# Minibinder mutations against ribosomal protein uS10c

The target is uS10c from Rhodymeniophycidae, a protein of the small subunit of the chloroplast ribosome.

Target sequence: MEQTIENKVRIRLKTYEPKLLTTSCNNIINTINRTEAKIIGPMSMPTKRKIYCVLRSPHVDKDSREHFEIRIYTKIIDVHKPSSTTVDALMKLSIPAGVDVEVKI

Starting binder, 64 residues: SNYSEEDKQIAPNISIIAAVMFAAGEKNAYEKAKKLVYEKIKDPEVRKEGLKIVEEIKERHDNQ

The site is largely hydrophobic. It includes target V87, L90 and M91 on a helix, V9, I11, V101 and V103 on strands, and P82, L93, I95 and the terminal I105 in loops. The binder lays its first helix across this surface, with further contacts from its second and third helices.

All structures and binding outcomes here are computed predictions, and none has been measured. Each design is made from and compared with the parent, meaning the best binder up to that point.

## Design 1: I57→L

When I57→L is introduced into the starting binder, predicted binding improves. In the binder's third helix, both residues rest against target V103 and I105. Binder R60 also comes near the like-charged target K104, which is unlikely to help. Leucine may gain from its shape or its greater preference for helices, though the contacts do not settle this. The design becomes the parent.

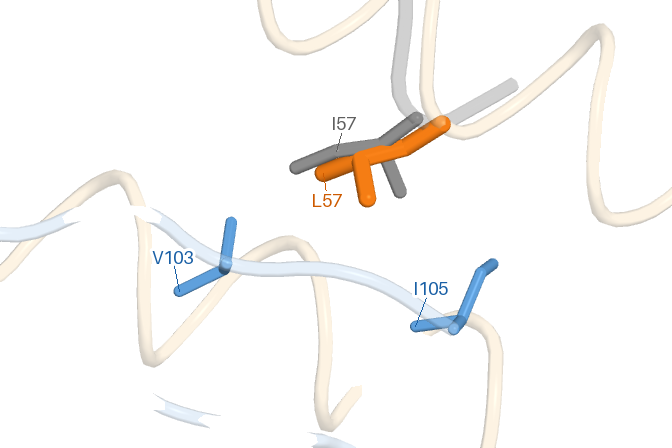
I57→L beside target V103 and I105, with the old side chain in gray, the new one in orange and target residues in blue. The close-ups each come from a single predicted structure, whose polar contacts are dashed; the text goes by what most predictions agree on, which may be fewer bonds.

## Design 2: I16→L

Where I16→L is made, modelled affinity slips. This first-helix position still meets target I11 and L90 but trades V101 for V103. Binder S15 also loses target V103, and binder A23 loses target P82. Since the two side chains are equal in size, the pocket seems to prefer the shape of isoleucine, which stays.

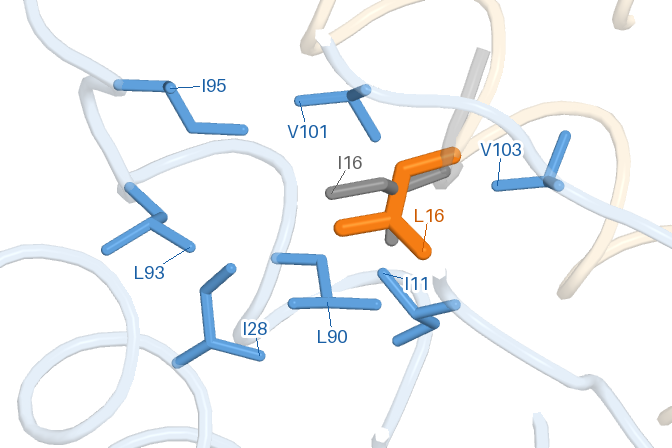
I16→L among target I11, L90, V101 and V103.

## Design 3: N13→Q

The binder bearing N13→Q is predicted to engage the target more tightly than the parent does. From the first helix, asparagine hydrogen-bonds to the backbone of target L93 and I95. Glutamine gives up the I95 bond but both bonds to and packs against L93. Its extra methylene may let the amide sit more comfortably while adding nonpolar contact. Q13 is carried forward alongside L57.

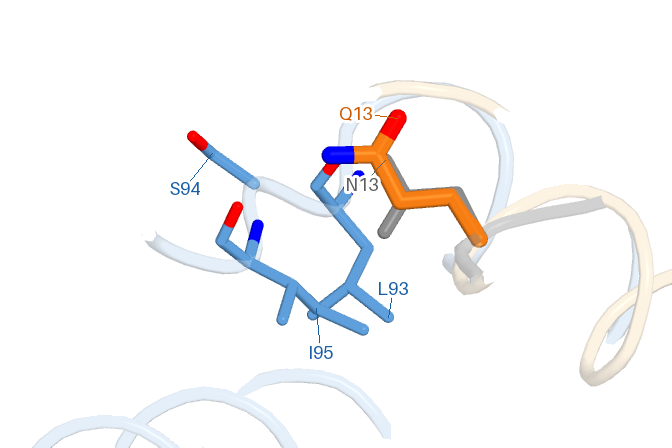
N13→Q next to target L93, S94 and I95.

## Design 4: A19→V

The verdict on A19→V is much poorer predicted binding. The first-helix alanine touches target V103, whereas valine also reaches V9 and I105. Nearby contacts rearrange, with binder V20 losing target V87 and binder F22 losing target I105. The added bulk probably shifts a closely seated helix, so the parent keeps alanine.

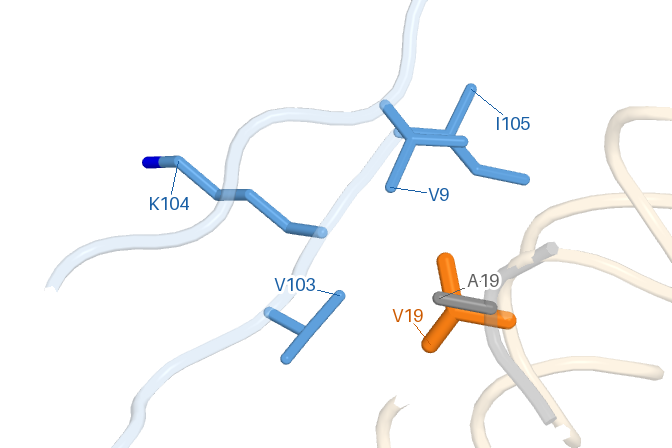
A19→V facing target V9, V103 and I105.

## Design 5: I17→V

In the computation, I17→V leaves binding about the same. The shorter side chain still reaches target L90 and M91 from the first helix, suggesting that the missing carbon is dispensable. Binder Q13 loses its hydrogen bond to target L93 at no evident net cost. The mutation is not adopted.

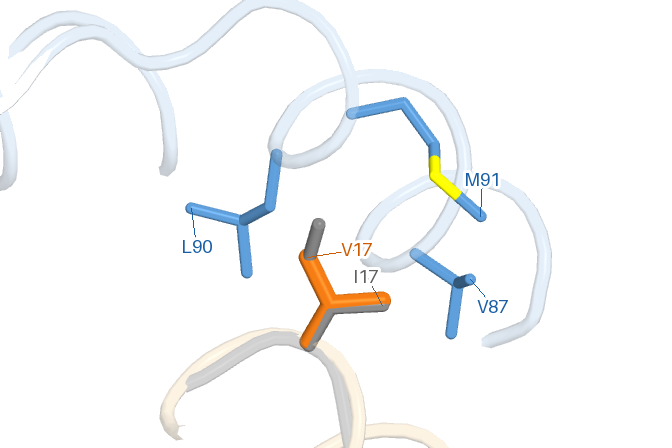
I17→V alongside target V87, L90 and M91.

## Design 6: A23→G

When A23→G enters the parent, predicted binding holds steady. Alanine, late in the first helix, rests on target P82, while glycine only grazes N7, V9 and P82. Binder H61 gains contact with target I105, which may compensate, or the methyl group may simply matter little. A23 stays.

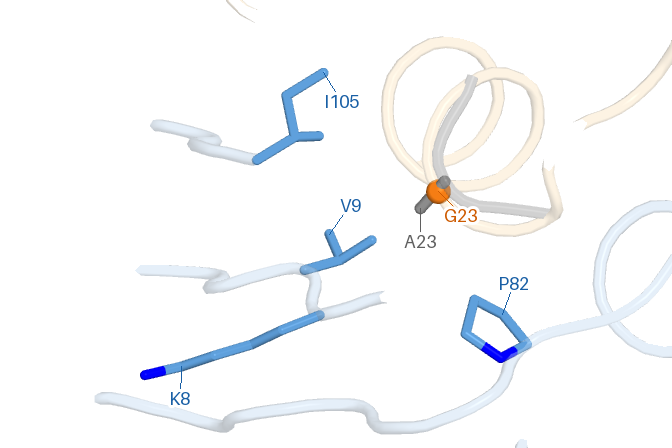
A23→G near target K8, V9 and P82.

## Design 7: Q13→D

With Q13→D, computed affinity falls. Aspartate touches target I95 but loses glutamine's hydrogen bond and packing with L93, and binder L57 parts from target V103. Aspartate is shorter, and its charged carboxylate cannot donate a hydrogen bond to a backbone carbonyl, which plausibly makes it a poor partner for this loop. The parent is unchanged.

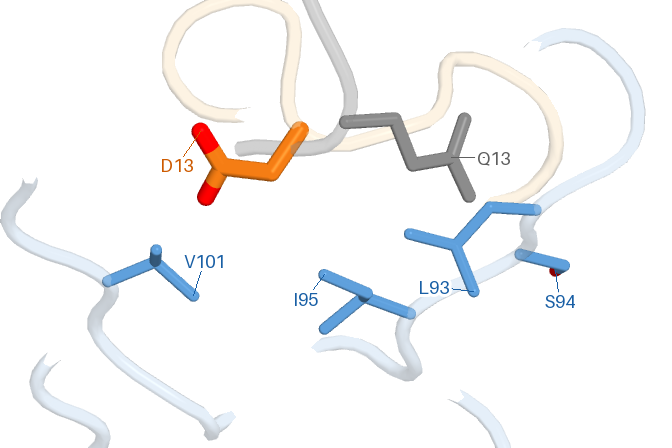
Q13→D beside target L93, S94 and I95.

## Design 8: L36→F

The binder carrying L36→F is expected to hold the target far less tightly than the parent does. Both side chains reach target M91 from the second helix, and the only contact lost is between binder L57 and target V103. That hardly explains so large a drop, although the ring might disturb packing among the binder's own helices. Leucine is retained.

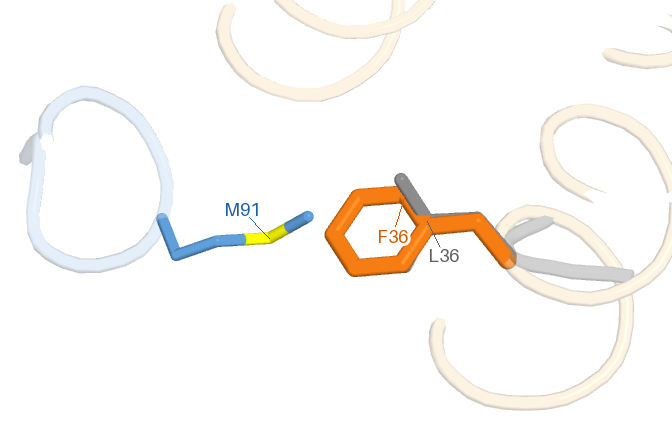
L36→F against target M91.

## Design 9: Q13→F

For Q13→F, the prediction is poorer binding. Phenylalanine spreads over target L90, M91, L93 and I95 but cannot make glutamine's hydrogen bond to the L93 backbone. Binder S15 and L57 both lose target V103. Broader hydrophobic contact apparently does not replace the fit of a slender amide, and the mutation is dropped.

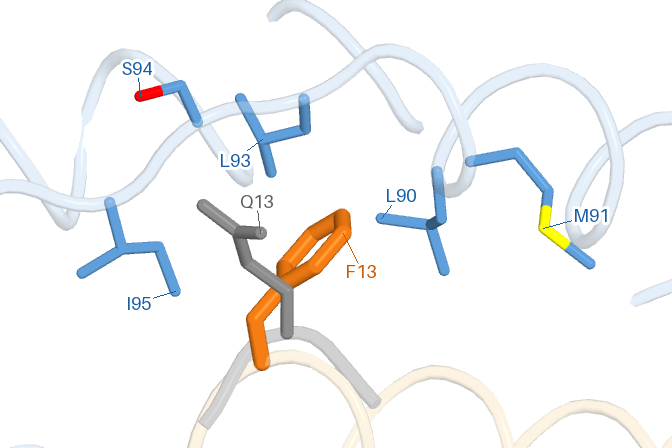
Q13→F among target L90, M91, L93 and I95.

## Design 10: Q13→W

Modelling indicates that Q13→W weakens binding. Tryptophan reaches target I28, L93, I95 and P96, again without the backbone hydrogen bond. Binder I16 exchanges target L90 for V103, while binder S15 and L57 lose V103. As with phenylalanine, a large ring seems to be accommodated at the expense of other contacts. Q13 remains.

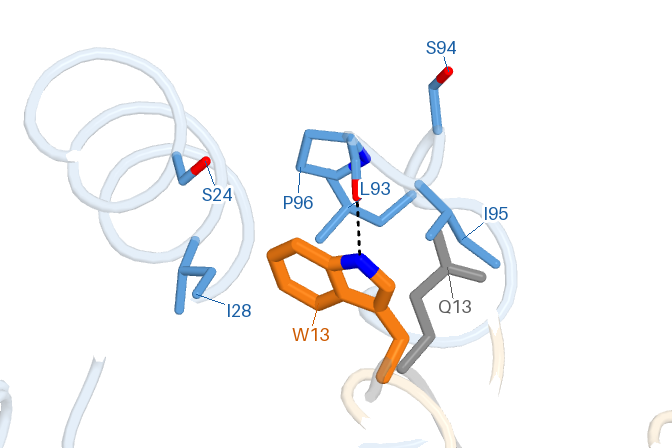
Q13→W with target I28, L93, I95 and P96.

## Design 11: V20→W

When V20→W is introduced, predicted binding declines. The first-helix valine sits among target P82, T86, V87 and L90. Tryptophan loses V87, extends to target I32, A37 and V79, and hydrogen-bonds to the S83 backbone. Meanwhile binder M21 and E26 lose target V87 and S84, respectively, suggesting that the ring pries the binder away from the target helix. Valine is kept.

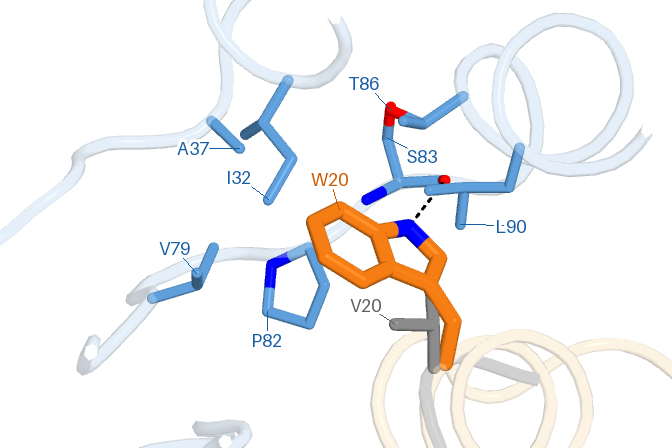
V20→W among target I32, A37, V79, P82, S83, T86 and L90.

## Design 12: Q64→W

Where Q64→W is made, modelled affinity is preserved. The binder's last residue swaps a hydrogen bond to the backbone of target I105 for packing against N7 and I105. The exchange may be even, or a flexible chain end may contribute little either way. It is not carried forward.

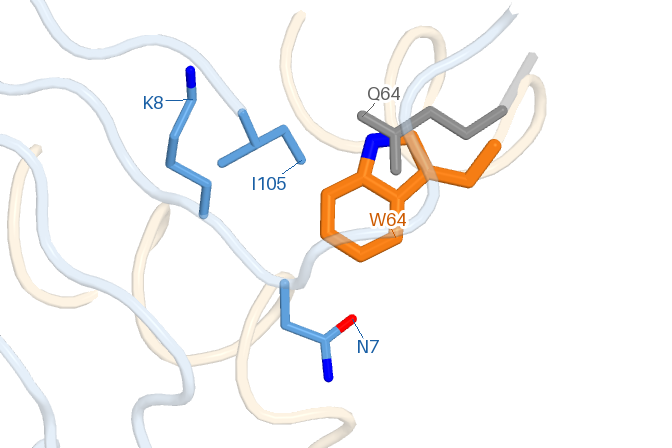
Q64→W near target N7, K8 and I105.

## Design 13: P12→A

The binder with P12→A is predicted to grip the target more tightly than the parent does. Alanine keeps proline's contacts with target I95 and V101. One turn earlier in the first helix, binder Q9 now hydrogen-bonds to the backbone of target I95 and meets P96, although binder S15 and E26 lose contacts. Replacing proline restores a backbone NH and may let the helix settle against the target loop. This design, with A12, Q13 and L57, becomes the parent.

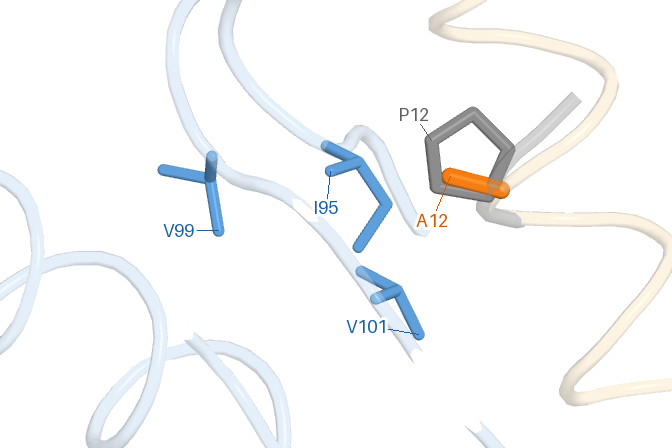
P12→A beside target I95, V99 and V101.

## Design 14: H61→F

The computed result for H61→F is essentially unaffected binding. In the third helix, histidine and phenylalanine alike only brush target I105, so the more hydrophobic ring presumably has little surface to bury. The parent keeps histidine.

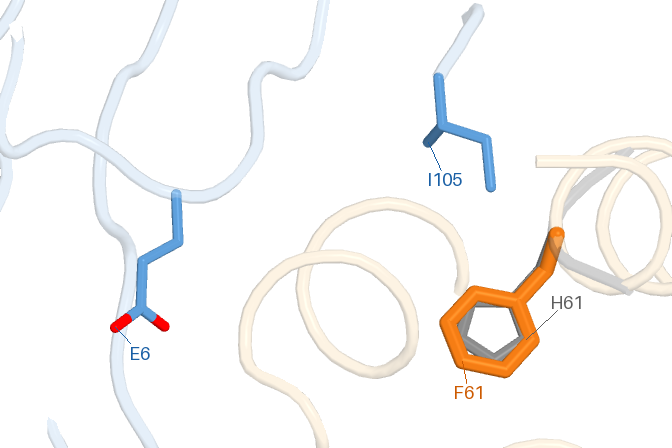
H61→F near target E6 and I105.

## Design 15: A23→L

A23→L is predicted to make little difference to binding. Leucine keeps alanine's contact with target P82 and adds N7, K8 and V9. Binder Q64 gains a hydrogen bond to target N7, but binder Q9 loses its bond to target I95, and binder A19 and L57 lose target V103. Gains and losses may cancel, and alanine stays.

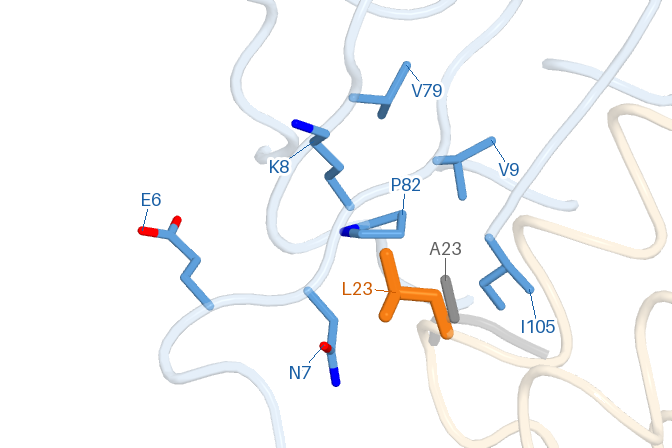
A23→L alongside target N7, K8, V9 and P82.

## Design 16: I16→G

When I16→G is introduced into the parent, predicted binding drops sharply. Isoleucine fills the space between target I11, L90 and V101. The glycine variant cannot be placed reliably on the target, so its contacts are unknown. Removing the side chain probably empties a central pocket and may also loosen the helix. I16 is retained.

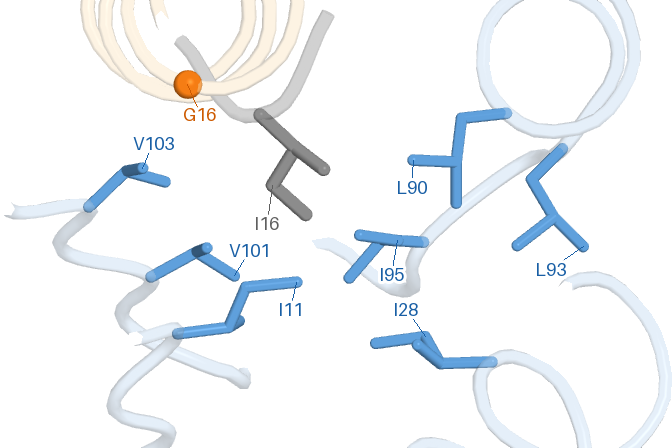
I16→G at the site formed by target I11, L90 and V101.

## Design 17: L57→I

With L57→I, which reverses the first mutation, expected affinity slips. Either residue contacts target V103 and I105. Binder A23 and H61 gain target I105 as binder F22 loses it, and binder Q9 loses its hydrogen bond to target I95. Leucine is thus favored in two backgrounds, perhaps because isoleucine's branch near the backbone changes how the helices sit. L57 stays.

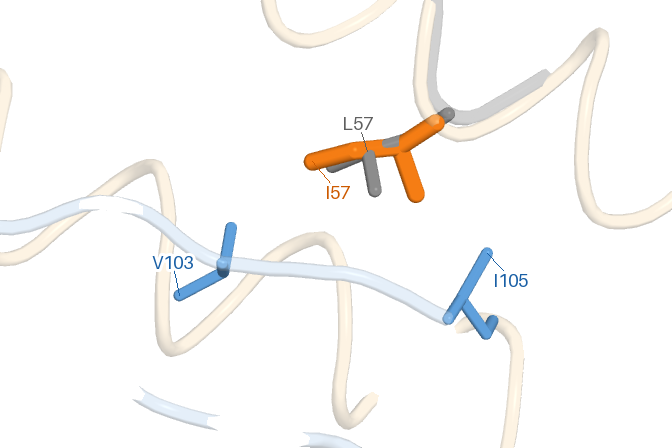
L57→I against target V103 and I105.

## Design 18: R60→K

The binder bearing R60→K is modelled to engage the target about as tightly as the parent does. The third-helix arginine lies against the like-charged target K104 and hydrogen-bonds to the I105 backbone. Lysine keeps that bond and moves its packing to I105, so either long, basic side chain seems adequate. The mutation is not adopted.

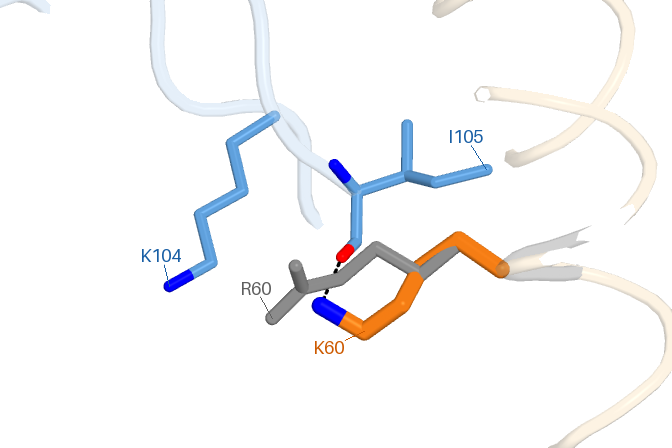
R60→K beside target K104 and I105.

## The binder with P12→A, N13→Q and I57→L

Design 13 is the best overall. It is predicted to bind far better than the starting binder, and its interface is modelled with confidence.

Final sequence: SNYSEEDKQIAAQISIIAAVMFAAGEKNAYEKAKKLVYEKIKDPEVRKEGLKIVEELKERHDNQ

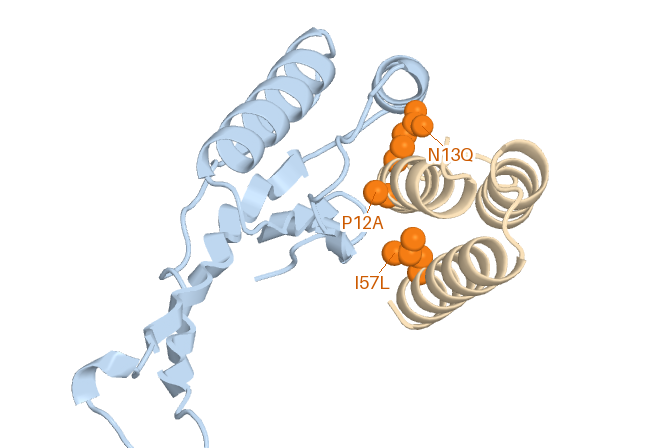
The whole final complex, with the target in pale blue, the binder in pale orange and the side chains from P12→A, N13→Q and I57→L as orange spheres.

## What this target wants from a binder

The predictions favor a first helix with closely fitted aliphatic side chains. At its center, binder I16 sits among target I11, L90 and V101, a small A19 faces the strands, and a compact V20 meets the target helix. Leucine is preferred at binder position 36, against target M91, and at 57, against target V103 and I105.

Along the target loop from L93 to A97, the models favor alanine over proline at binder position 12 and glutamine at 13. In the final complex, binder Q13 hydrogen-bonds to the backbone of target L90, M91 and L93, and binder Q9 to that of target I95. Binder positions 17, 23, 60, 61 and 64 tolerate the substitutions tried, without predicted gain.

The predictions argue against glycine or leucine at binder position 16, valine at 19, aspartate at 13, and aromatic rings at 13, 20 or 36. At 13, 19 and 20, the bulky replacements touch more of the target yet are predicted to bind less well, so the favored side chain appears to be one that fits without displacing its neighbors.